# Interface variants of an antibody Fv against a TfoX C-terminal domain-containing protein

The target was a bacterial TfoX C-terminal domain-containing protein.

Target sequence: MKISDMRGLGPKSSERLSAVGIDTAEKLEEIGAVAAYRLLSDAFPDWVSPNALWGMQAALMEIDWRQLPRELKDQLLDELES

Starting Fv, numbered sequentially along each chain: VH: QVQLQQSGPRLVRPSQTLSLTCAISGDSVSNEEYAWNWIRQSPSRGLEWLGYTNLYNGWYNDYAVSVKSRITVNPDTSRNQFTLQLNSVTPEDTALYYCARDTEDGALGYWGQGTLVTVSS VL: QSALTQPASVSGSPGQSITISCTGTSSDIGRHIEVSWYQQHPDKAPKVLLYYVNYRASGVSSRFSGSKSGNTASLTISGLQAEDQADYHCSSPAFNEWMVFGGGTKLTVL

All structures and effects on binding were computed, and none was tested experimentally.

## VH contacts around target Arg7 and Arg66

In the first round, VH Ala35→Val and VL Glu97→Ser were together predicted to diminish binding. VH Ala35 had rested against target Arg66, where a branched valine may have lacked room, and VL Glu97 had made a backbone hydrogen bond to target Arg70. The variant could not be placed reliably, and the starting design remained the baseline.

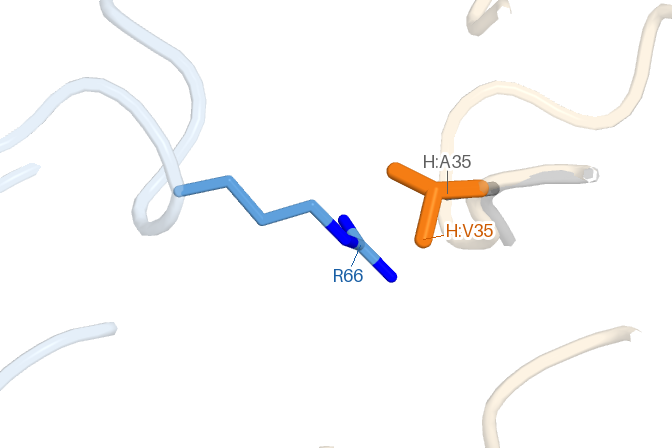
VH Ala35→Val overlaid on the baseline pose near target Arg66, with the old side chain gray, the new one orange and the target residue blue. Only one of the repeated predictions is pictured each time, with dashes for its possible hydrogen bonds; some don't hold up in repeat predictions, and the text doesn't count them.

VH Tyr56→Arg with VH Thr103→Val was computed to be strongly unfavorable. The tyrosine had lain against target Arg7, Ile63 and Asp64, whereas the threonine only grazed target Arg66. No dependable pose emerged, but trading an aromatic ring for a positive charge beside Arg7 was a plausible cause.

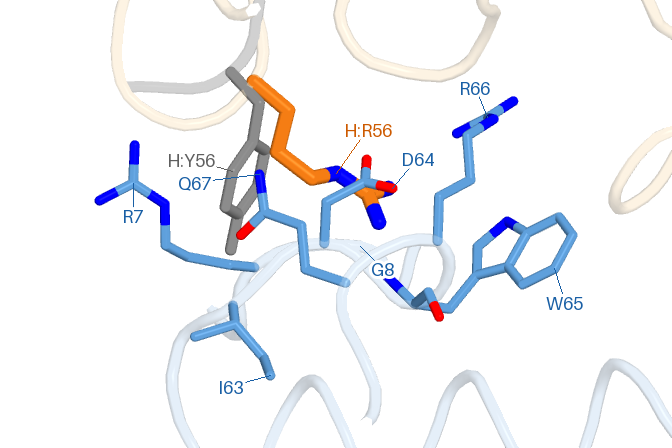
VH Tyr56→Arg overlaid on the baseline pose, with target Arg7, Gly8 and Ile63 through Gln67.

## VL contacts around target Pro50, Trp54 and Lys73

The modelled interaction weakened with VL Glu34→Met, Tyr52→His and Glu97→Asp. In the baseline, VL Glu34 formed a hydrogen bond to target Trp54 and a salt bridge to target Lys73. VL Tyr52 covered target Pro50 and Asn51, hydrogen bonding to the latter. The new contacts were uncertain, including the fate of the backbone bond at VL 97, but uncharged methionine could not have kept the salt bridge.

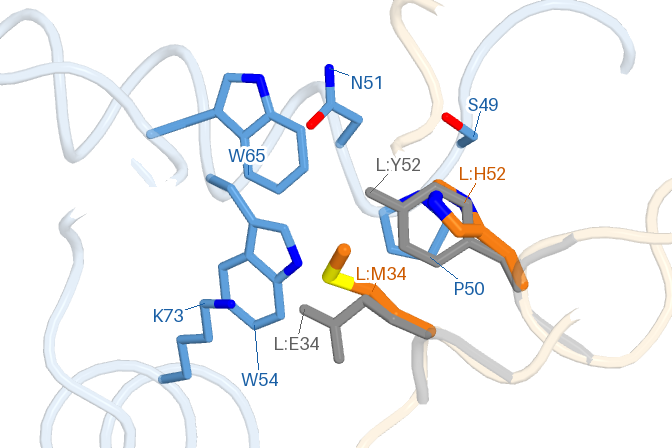
VL Tyr52→His and Glu34→Met overlaid on the baseline pose near target Pro50, Asn51, Trp54 and Lys73.

Round four, VL Glu34→Gly with VL Tyr55→Asn, was also predicted to diminish binding. The tyrosine had leaned on target Ser49 and Pro50 and hydrogen bonded to the backbone of target Val48. Although the pose was unresolved, either the shorter reach of asparagine or the missing carboxylate could have been responsible.

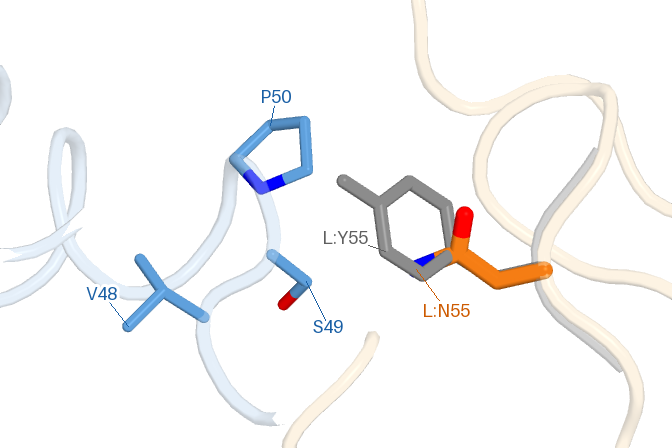
VL Tyr55→Asn overlaid on the baseline pose beside target Val48, Ser49 and Pro50.

With VH Asn57→Phe and VL Glu34→Asp, the modelled interface deteriorated, again without a reliable pose. Aspartate kept the charge but, being a methylene shorter, may have fallen short of target Trp54 and Lys73. The phenylalanine also added bulk where asparagine had just brushed target Arg7.

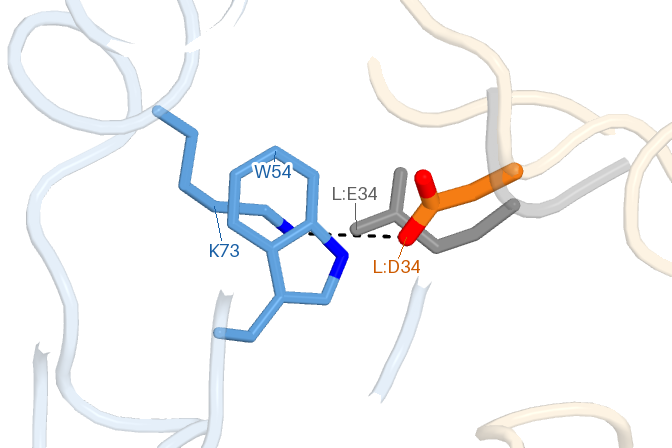
VL Glu34→Asp with target Trp54 and Lys73.

VL Tyr52→Trp and VL Phe95→Asp were predicted to boost binding greatly, and both entered the baseline. Tryptophan gave up the hydrogen bond to target Asn51 but spread across target Pro50, Asn51 and Trp54. Aspartate formed a salt bridge with target Arg70, which phenylalanine had scarcely reached. Nearby, VL Tyr51 replaced VL Ile33 against target Pro50, while VL Arg31 lost its packing against target Asp74 and VL Ala94 its backbone bond to Arg70. The broader ring and new charge pair presumably outweighed these losses, though their contributions could not be separated.

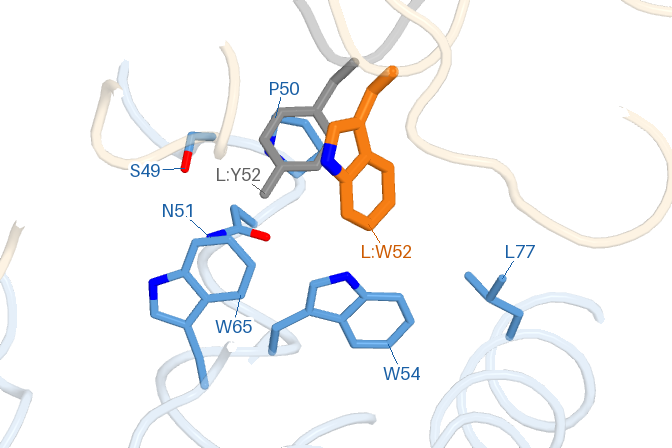
VL Tyr52→Trp among target Ser49, Pro50, Asn51, Trp54, Trp65 and Leu77.

## The VH loops facing target Arg7 and Glu62 to Gln67

Round seven combined VH Tyr56→Lys, VH Glu104→Tyr and VL Tyr55→Met, and the modelled interaction became much weaker. The edits removed rings from the target's Arg7 and Glu62 to Asp64 patch and from target Pro50, and enlarged a residue that had made a backbone bond to target Asn51. No pose was trustworthy, but the result echoed that of arginine at VH 56.

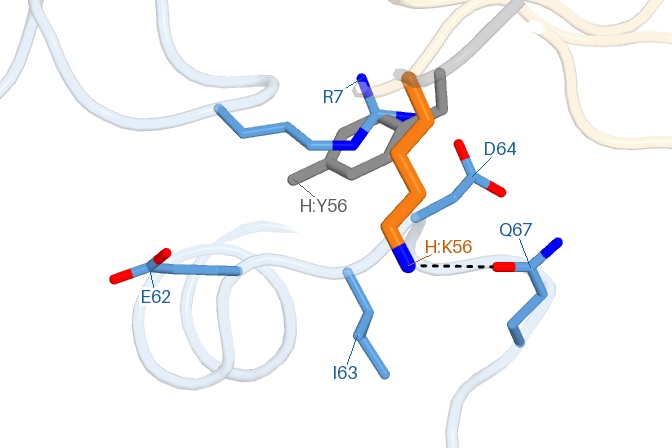
VH Tyr56→Lys with target Arg7, Glu62, Ile63, Asp64 and Gln67.

VH Glu32→Tyr with VH Asn57→Trp was computed to be highly unfavorable. The glutamate had formed a salt bridge with target Arg7, which the asparagine hardly touched. Losing that charge pair was a reasonable explanation, although the variant's placement remained uncertain.

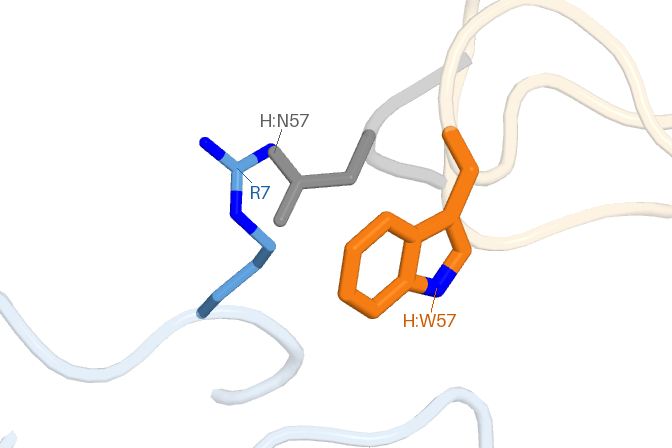
VH Asn57→Trp overlaid on the baseline pose beside target Arg7.

The modelled interface deteriorated sharply with VH Glu33→Val and VH Gly106→Arg. Valine retained the backbone bond to target Arg66 and added contact with target Gly10. Arginine packed against target Trp65, which glycine had only skimmed, but brought its charge near target Lys73, suggesting repulsion. VL Trp52 also exchanged contact with target Trp54 for Ser49, and VL Ile33 left target Leu77.

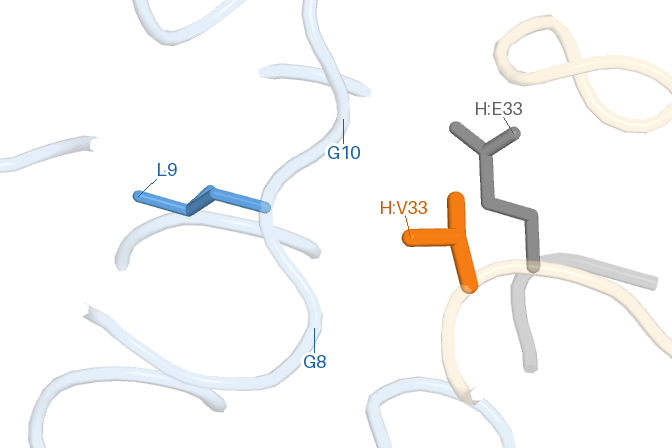
VH Glu33→Val with target Gly8, Leu9 and Gly10.

In round ten, VH Asn57→Trp, VH Tyr60→His and VL Trp98→Gln were predicted to diminish binding severely. The new tryptophan lay against target Arg7, whose backbone gained a hydrogen bond from VH Tyr56. However, histidine nearly lost the tyrosine's contact with target Gln67, and glutamine found no stable partner where VL Trp98 had covered target Trp65 and Arg66. The lost packing apparently mattered more than the gains.

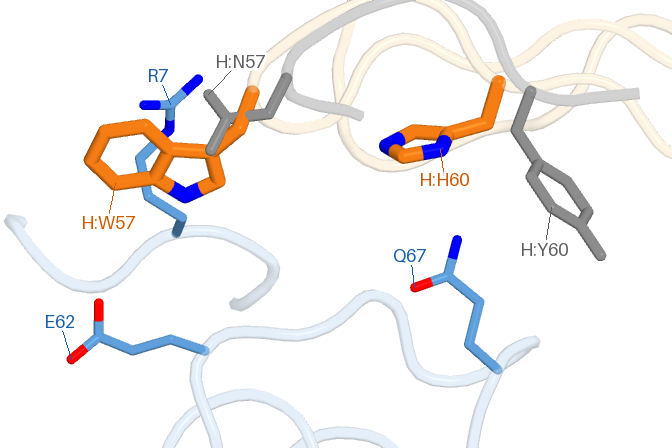
VH Asn57→Trp and Tyr60→His with target Arg7, Glu62 and Gln67.

VH Tyr56→Phe with VH Tyr60→Ile was computed to be favorable, and the pair was carried forward. Phenylalanine preserved the contacts with target Arg7, Glu62, Ile63 and Asp64, isoleucine still met target Gln67, and VH Asn57 settled against Arg7. Nonpolar packing thus seemed sufficient at both edited positions, with neither hydroxyl required.

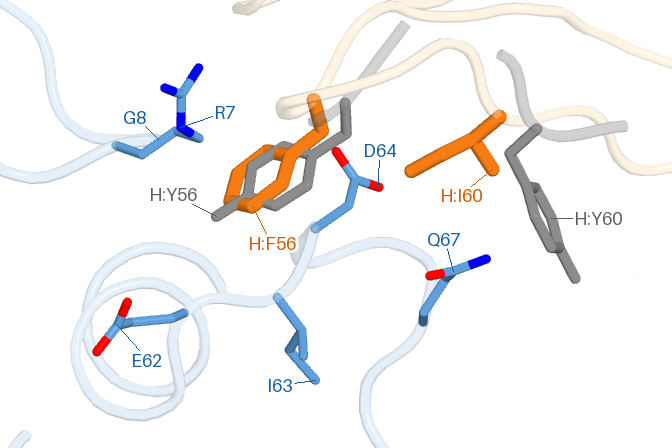
VH Tyr56→Phe and Tyr60→Ile with target Arg7, Gly8, Glu62 to Asp64 and Gln67.

## CDR-H3, CDR-L3 and their neighbors

VH Asn54→Ser, VH Gly106→Arg and VL Asp95→Thr made the modelled interaction far weaker. VH Asn54 had hydrogen bonded to target Asp64, and VL Asp95 had paired with target Arg70. Without a credible pose, disruption of these bonds could not be distinguished from renewed repulsion between the added arginine and target Lys73.

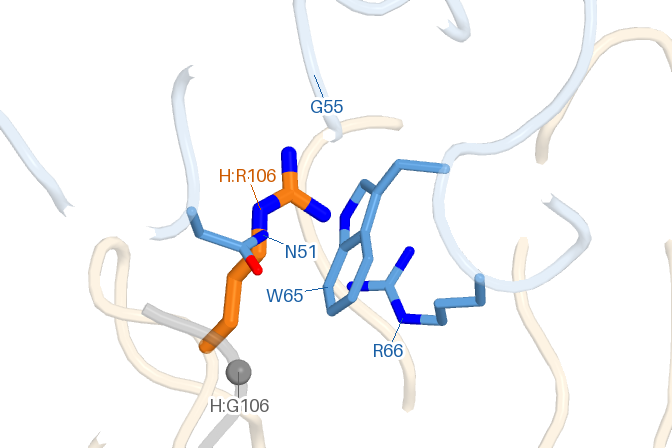
VH Gly106→Arg overlaid on the baseline pose with target Asn51, Gly55, Trp65 and Arg66.

Round thirteen, comprising VH Tyr34→Leu, VH Asp105→Asn and VL Tyr51→Phe, was computed to be unfavorable. Like their predecessors, leucine grazed target Arg66, asparagine hydrogen bonded to target Ser49 and phenylalanine rested on target Pro50. The contacts did not explain the result.

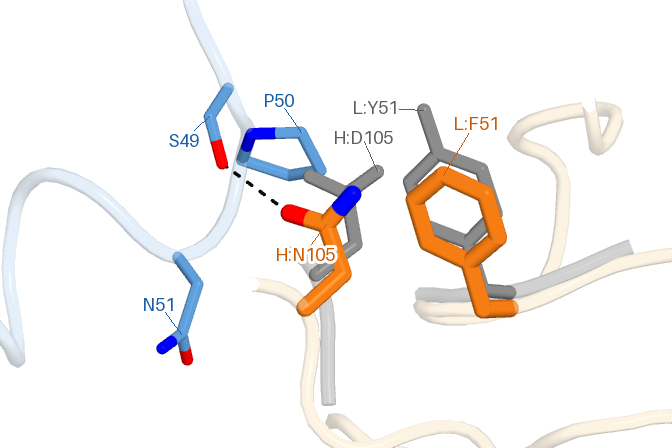
VH Asp105→Asn and VL Tyr51→Phe with target Ser49, Pro50 and Asn51.

With VH Glu104→Asp, VL His32→Leu and VL Trp98→Tyr, the modelled interface improved, and all three joined the baseline. Aspartate kept the backbone bond to target Asn51, and tyrosine, unlike the earlier glutamine, still covered target Trp65 and Arg66. Leucine lost the histidine's contact with target Arg70, but VL Ser27 gained a backbone bond to that residue. VL Arg31 also packed against target Asp74 and formed a salt bridge with target Asp78, so an adjustment of CDR-L1 may have contributed.

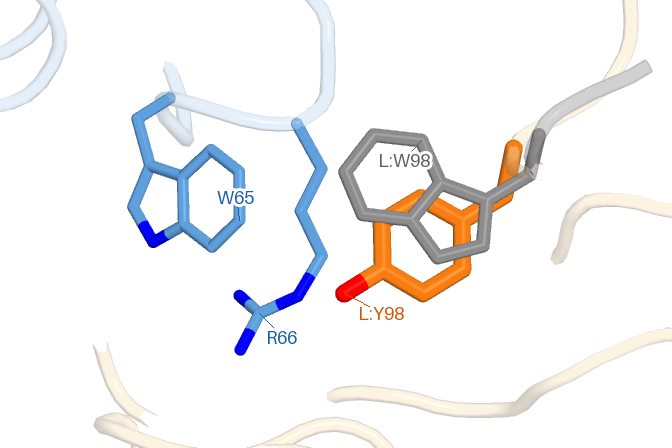
VL Trp98→Tyr with target Trp65 and Arg66.

VH Asp104→Gln with VL Ser27→Asp left predicted binding essentially unchanged, and the baseline was retained. The positions kept their respective backbone bonds to target Asn51 and Arg70, consistent with contacts that depended little on these side chains.

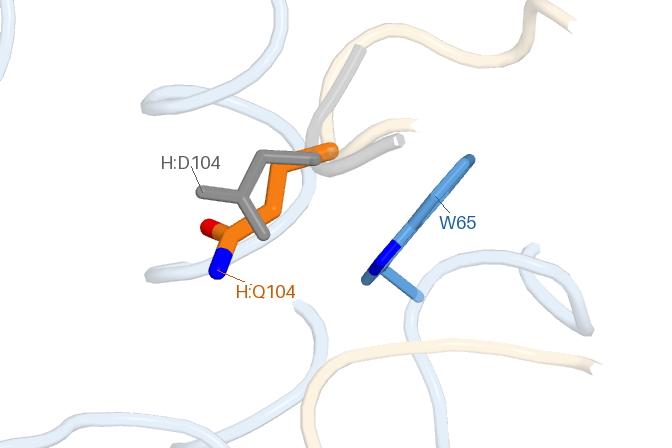
VH Asp104→Gln with target Trp65.

## The interface as a whole

The best design came from round fourteen and was predicted to bind far more strongly than the start. It carried VH Phe56, Ile60 and Asp104 with VL Leu32, Trp52, Asp95 and Tyr98.

Final sequence: VH: QVQLQQSGPRLVRPSQTLSLTCAISGDSVSNEEYAWNWIRQSPSRGLEWLGYTNLFNGWINDYAVSVKSRITVNPDTSRNQFTLQLNSVTPEDTALYYCARDTDDGALGYWGQGTLVTVSS VL: QSALTQPASVSGSPGQSITISCTGTSSDIGRLIEVSWYQQHPDKAPKVLLYWVNYRASGVSSRFSGSKSGNTASLTISGLQAEDQADYHCSSPADNEYMVFGGGTKLTVL

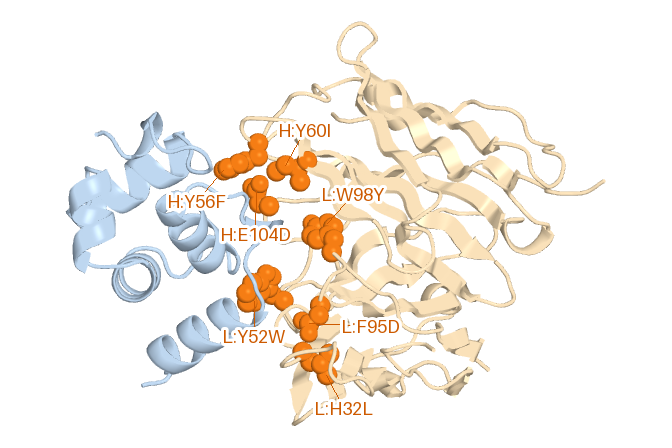
The final complex, with the target pale blue, the binder pale orange and side chains that differ from the start as orange spheres.

The predictions favored acidic partners for the target's basic residues: VH Glu32 for Arg7, VH Asp102 for Arg66, VL Asp95 for Arg70 and VL Glu34 for Lys73. Conversely, VL Arg31 paired with target Asp74 and Asp78. They also favored aromatic rings at VH 56 over target Arg7 and Glu62 to Asp64, at VL 52 over target Pro50 and Trp54, and at VL 98 over target Trp65 and Arg66, supported by VL Tyr55 and a hydrophobic VH 60.

Because edits were always combined, the cautions for single positions remained inferences. The models argued against positive charge at VH 56 or 106, shortening or neutralizing VL Glu34, a large ring at VH 57, and giving up the ring at VL 98.